# Changing a minibinder against a bacterial cAMP-binding and CBS domain protein

The target is a bacterial signal transduction protein containing cAMP-binding and CBS domains.

Target sequence, possibly one domain of the protein: MMRLKEVLESKKGDPVTVLTTATVADAIRAMSERRVGSVMVPYADGSPAGIFTERDVLRLCAEGRTDFANMSIRPCMTCDITTGQPGDTVSETLSTMTAKRFRHMPVVENGKLVGVVSIGDLVKAKLEETAQEAQALREYIHS

Starting binder: SRSERRRRKLDRAVRRFKSYLQRLEELRAAAEEEDEDAAEEDERRRRELESEELRSVRRERQEAQRPFFELLEVLLEQQ

Here is the predicted structure of the unmutated complex.
């Protein structure tokens, strides 16, 4: 049974973040450069203050607010976030994301952000888990 | 005018990304539909159907990533 810790270990690099003093343009640039659908906005102590996602980008565009270089991230980010723990299973996390209709979950350990998983990350992990189970069955049958 | 051209370019990028997100939600909703036949299938067949549905969700999500990053490019150009 695959857990978020293993998903995060298969991902390279630290989570994509911007400071609480950042602008929306900074967040969008980070998203574009790192090819991610979300950025975390941590407090100085590393705990998550908020997240800025694809949904937030769409909301700002719909509101006609696109002067991003002059907009602070804090009033624009999503602050009411659901987080996971490294020990949570991929299946449980997928269920939560589906039920609450969000695509990015910060993973927190001991009050600190340790990563972010996307629905794409979890689907990939689930497909790999299923393939491993099928391979084990094939090896048993042919033994 | 230039302002109108920039607004139309942004509107098209937003619409294109929203369209792909809508398709992803429709695919996810279809995958969540209950199917009495699926509930009666053996464990092997259930796993095969689940895997196919997951591959379909993954394909749609990957297709949605391009329109999103194209939208970000437009937004950054207009800063």
């Amino acid at each position: 049974m695959m857990r978020l810790k293993e998903v995060l270990e298969s991902k390279k690099g630290d989570p994509v973040t911007v400071l609480t003093t950042a602008t929306v343009a900074d967040a969008i640039r980070a998203m574009s450069e790192r090819r991610v659908g979300s950025v975390m906005v941590p407090y100085a102590d590393g705990s998550p203050a908020g997240i800025f996602t694809e949904r937030d980008v769409l909301r700002l565009c719909a509101e006609g607010r696109t002067d991003f270089a002059n907009m602070s991230i804090r009033p624009c980010m999503t602050c009411d976030i659901t987080t996971g723990q490294p020990g949570d299973t991929v299946s449980e996390t997928l269920s939560t994301m589906t039920a609450k209709r969000f695509r990015h979950m910060p993973v927190v350990e001991n009050g600190k952000l340790v990563g972010v998983v996307s629905i794409g990350d979890l689907v990939k992990a689930k497909l790999e888990e299923t393939a491993q189970e099928a391979q084990a069955l094939r090896e048993y049958i042919h033994s | 005018s230039r302002s109108e051209r920039r607004r139309r370019k942004l509107d098209r990028a937003v619409r294109r990304f929203k369209s792909y997100l809508q398709r992803l939600e429709e695919l996810r909703a279809a995958a969540e539909e209950e199917d009495e036949d699926a509930a009666e299938e053996d464990e092997r067949r259930r796993r095969e159907l689940e895997s196919e549905e997951l591959r379909s969700v993954r394909r749609e999500r990957q297709e949605a990533q391009r329109p999103f990053f194209e939208l970000l490019e437009v937004l950054l150009e207009q800063q």

Nothing here was tested at the bench: the structures and all effects on binding are a model's predictions.

1. The binder takes V14→T and E25→D, both in helix 1, and comes out ahead in the prediction. V14 rested against target C61, whereas the more polar threonine only grazes target L58. The shorter acid at 25 keeps the salt bridge to target R103 but gives up the one to R101. Binder R61 also gains a hydrogen bond to target H104, while binder R28 leaves target T98. These contacts don't clearly explain the gain, but both changes carry forward.

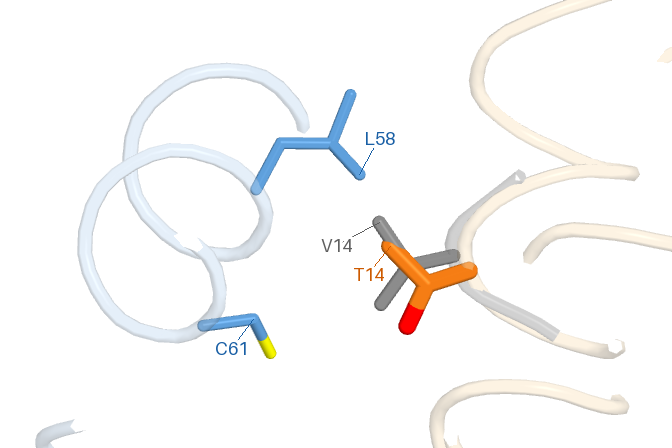
V14→T beside target L58 and C61, with the old side chain gray, the new one orange and target residues blue. Here and below, any dashes link polar atoms that lie close in one sampled model; the text counts only contacts that most of the models share.

2. With E32→Q in helix 1 and E43→R in helix 2, the design comes out behind the running best in the prediction. E32 lay against target T98, E43 had no lasting contact, and the model cannot confidently place the variant. Both changes make the binder more positive, which may suit an arginine-bearing site poorly.

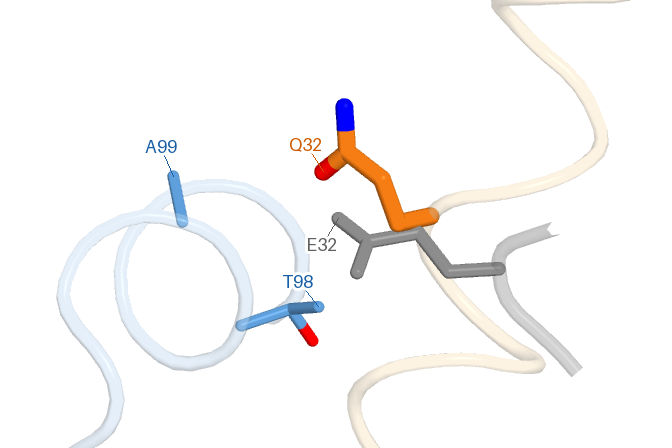
E32→Q near target T98 and A99, laid onto the earlier design's pose.

3. Pairing E32→A with E73→L in helix 3 also puts the design behind in the prediction. Alanine trims the side chain that reached target T98, and leucine removes an acid that brushed target R35. No reliable pose emerges. Losing E32 is common to both setbacks, though it never changes alone.

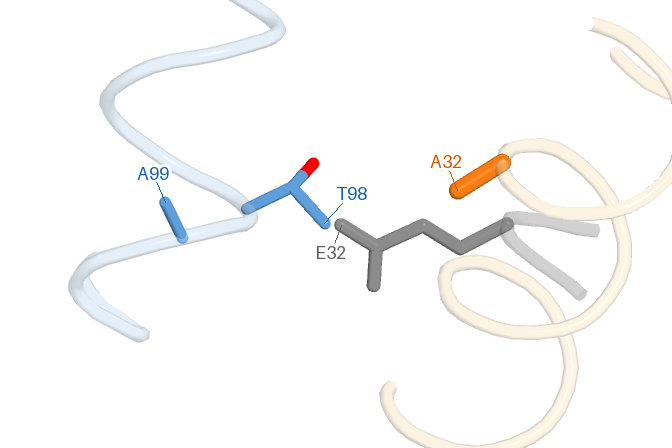
E32→A near target T98 and A99.

4. Next come L54→D in helix 2 and Q65→N in the following loop, and the design comes out far ahead in the prediction. L54 sat against target V123, K126 and L127, while the aspartate makes no regular contact. N65 forms a hydrogen bond to target E54 that the glutamine lacked. The binder shifts, bringing its L24 onto target I119 and G120 and its R28 onto V123. Binder R55 leaves target L127, and binder R61 loses both a salt bridge to target E54 and an unfavorable closeness to R103. The gain may come from helix 1 taking over this hydrophobic patch from helix 2. This becomes the running best.

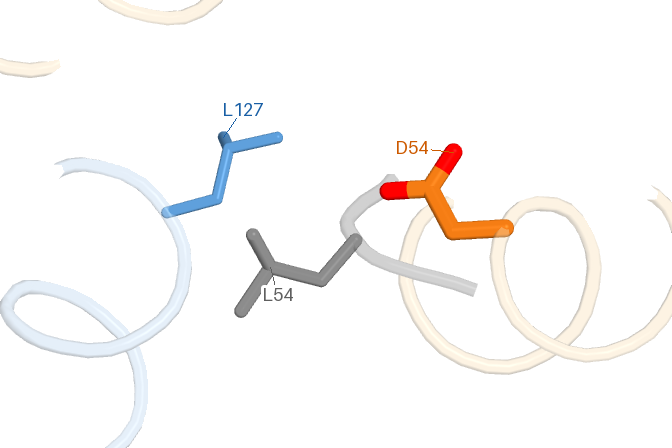
L54→D near target L127, with the old binder laid onto the new pose.

5. R28→M in helix 1 and Q79→E at the binder's tail leave the design far behind in the prediction, with no dependable pose. R28 lay along target I119 and V123. Q79 touched target F68 and hydrogen-bonded to the backbone of T66, F68 and A69. Glutamate lacks glutamine's hydrogen-bond donor, which could weaken that hold, although the methionine may share the blame.

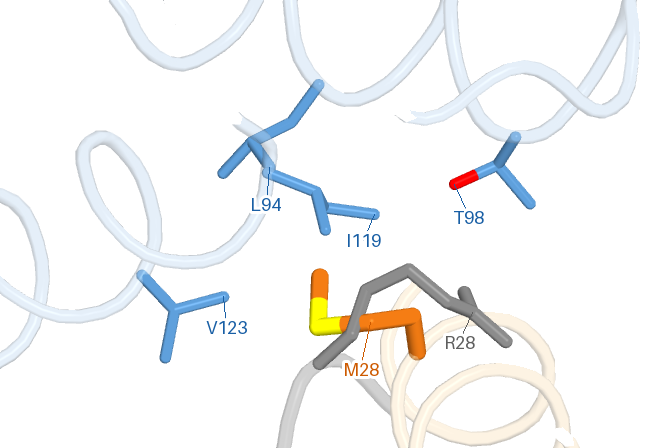
R28→M among target L94, T98, I119 and V123.

6. Two helix 3 changes, L72→E and L75→Q, come out far behind in the prediction. L72 nestled among target I28, M31, S32 and V57, and L75 covered target C61 and F68. The model no longer settles on a placement, plausibly because burying polar groups on this greasy surface strips their water with little in return.

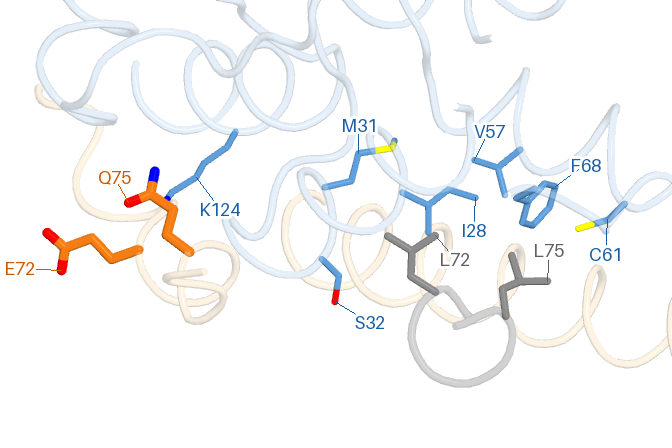
L72→E and L75→Q near target I28, M31, V57, C61 and F68, laid onto the earlier design's pose.

7. The design with R44→M in helix 2 and E73→I in helix 3 lands far behind in the prediction, its pose uncertain. R44 had no stable contact and E73 only skimmed target R35, so the contacts explain little. Replacing two charges with hydrophobic groups might unsettle the binder itself.

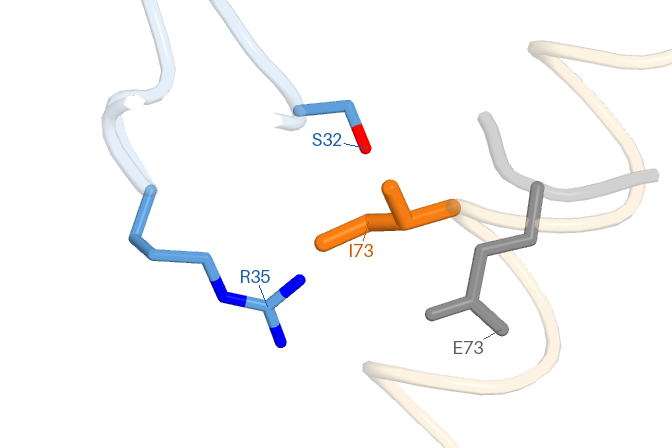
E73→I near target S32 and R35, laid onto the earlier design's pose.

8. Changing the binder's F68→M and F69→Y in helix 3 sends it far behind in the prediction. Its F68 fitted against target M31, G37, E54 and V57, and its F69 against target R35 and V36. Methionine swaps a flat ring for a flexible chain, and tyrosine adds a hydroxyl that needs a partner. Either could be why no convincing pose remains.

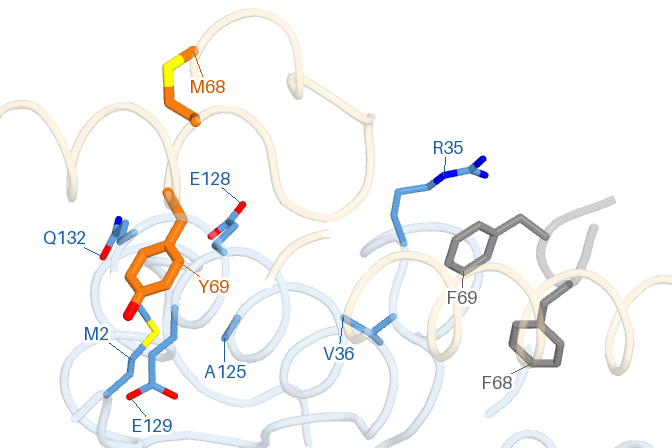
F68→M and F69→Y near target R35 and V36, laid onto the earlier design's pose.

9. E48→D in helix 2 joins L76→F in helix 3, and the result is far behind in the prediction, without a trustworthy placement. E48 had no consistent contact, while L76 leaned on target I28 and R29. The ring may be too bulky there, or aspartate, a poor helix former, may weaken helix 2.

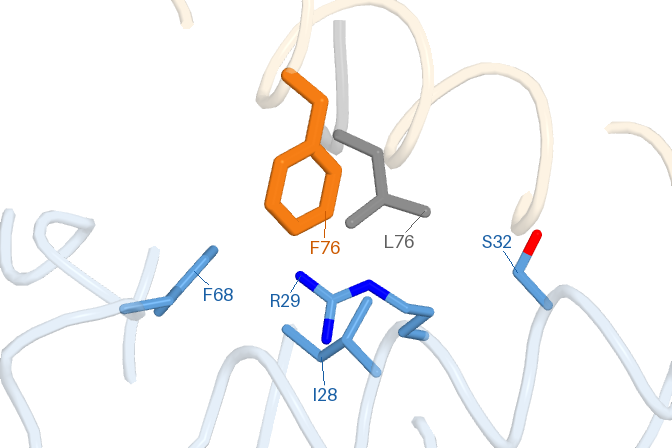
L76→F near target I28, R29, S32 and F68.

10. E63→W in the loop before helix 3, together with L72→F, comes out far behind in the prediction. Tryptophan cannot keep E63's salt bridge to target R35, and phenylalanine may crowd the leucine's spot by target M31 and V57. The pose is too uncertain to show which matters.

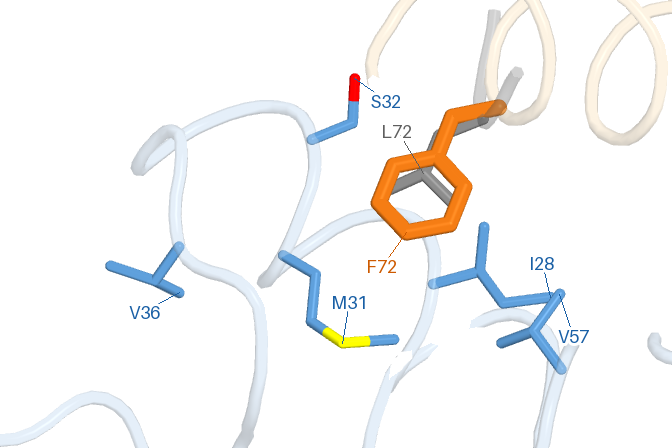
L72→F among target I28, M31, S32, V36 and V57.

11. The binder's F68→A and L72→G put it far behind in the prediction. Both side chains met target M31 and V57, and without them the model finds no secure fit. Shrinking them probably leaves this patch uncovered, and glycine also tends to loosen a helix.

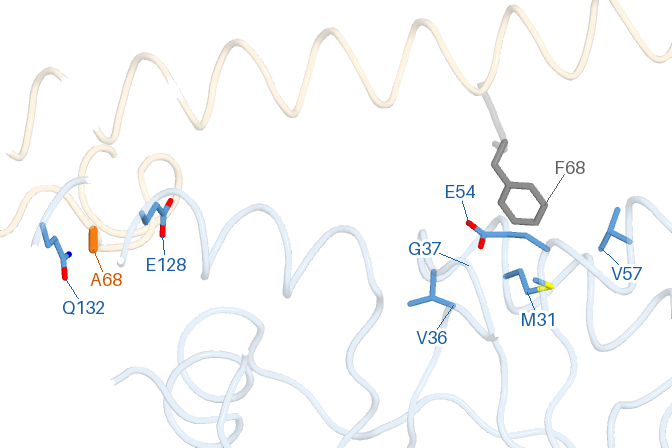
F68→A near target M31, G37, E54 and V57, laid onto the earlier design's pose.

12. With R28→A in helix 1 and D35→N in the loop after it, the design comes out ahead in the prediction. Alanine keeps the arginine's contact with target I119 but not V123, and position 35 has no steady partner before or after. Binder E32 now touches and hydrogen-bonds to target S95, while binder L72 loses target I28. A small side chain at 28 may let helix 1 sit closer. Both changes enter the running best.

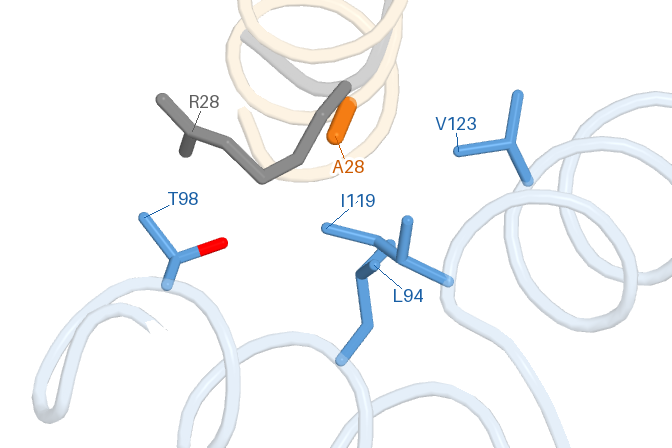
R28→A among target L94, T98, I119 and V123.

13. A28→N, with S51→I in helix 2, falls far behind in the prediction. Asparagine leaves target I119 and only brushes R101, while position 51 remains without a contact. As the binder shifts, its L24, A31 and E32 lose target I119, K126 and S95, respectively. New contacts, including a salt bridge from binder D25 to target R55, apparently don't compensate. A larger, polar group seems ill suited to the spot beside I119.

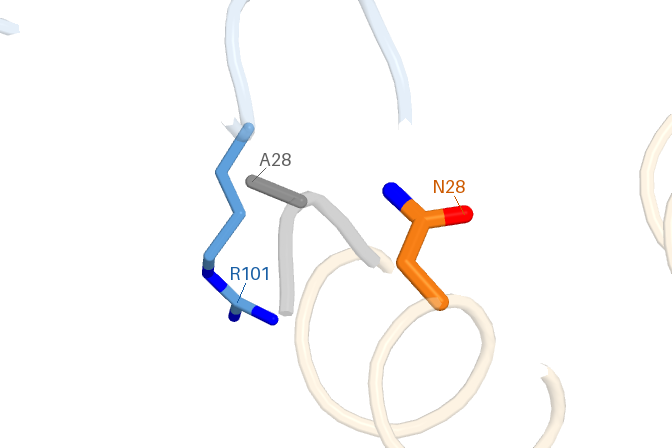
A28→N near target R101, with the old binder laid onto the new pose.

14. Combining A29→E in helix 1 with D54→L, which restores the starting leucine, comes out behind in the prediction. Neither position holds a contact before or after, so the interface offers no clear explanation. The leucine does not recover its old hydrophobic partners.

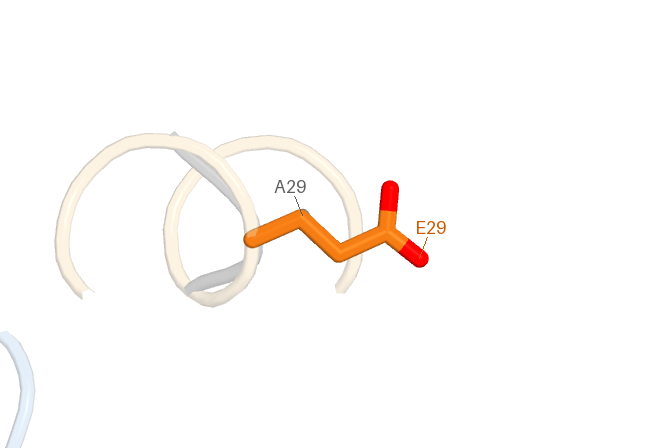
A29→E, with no target residue close enough to draw.

15. A28→N and D54→L together come out far behind in the prediction. A28 touched target I119, D54 had no regular partner, and the variant has no well-defined pose. The drop exceeds that of design 14, which also has L54, casting further suspicion on the asparagine.

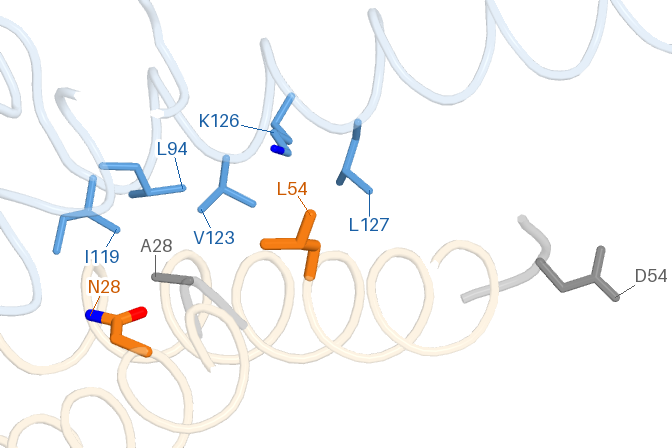
A28→N and D54→L near target L94, I119, V123, K126 and L127.

16. A28→M, with R45→K in helix 2, comes out far behind in the prediction. Methionine still reaches target I119, and position 45 stays without a contact. Yet the binder shifts and loses the same helix 1 contacts as in design 13, even as helix 3 and the tail gain some. Since methionine is hydrophobic, this suggests that size matters at 28 as well as polarity.

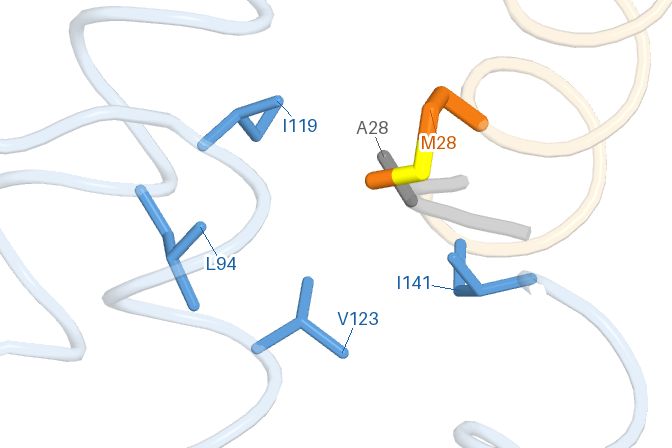
A28→M near target L94, I119, V123 and I141.

The best overall is design 12, far ahead of the start in the prediction and with a confidently modelled interface. It carries V14→T, E25→D, R28→A, D35→N, L54→D and Q65→N.

Final binder: SRSERRRRKLDRATRRFKSYLQRLDELAAAAEEENEDAAEEDERRRRELESEEDRSVRRERQEANRPFFELLEVLLEQQ

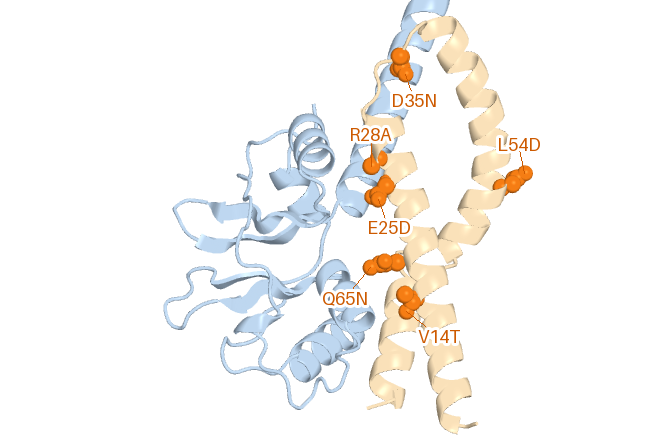
The final complex, with the target pale blue, the binder pale orange and side chains that differ from the start as orange spheres.

Every change came in a pair, so preferences at single positions are inferences. The predictions favor a hydrophobic face on binder helix 3: phenylalanines at 68 and 69 and leucines at 72, 75 and 76, covering the target around I28, M31, V36, V57 and C61. On helix 1, they favor F17 and K18 against target L58, L21 against R103, and L24, L27 and a small A28 over I119, G120 and V123.

Polar contacts complete the modelled interface: binder D25 with target R103, E32 with S95, E63 with R35, N65 with E54, and Q79 with the backbone of T66 and F68. The predictions also lean toward aspartate over leucine at binder position 54. They argue against asparagine or methionine at 28, against removing the acids at 32 and 73, and against making helix 3's contact residues polar, smaller or bulkier.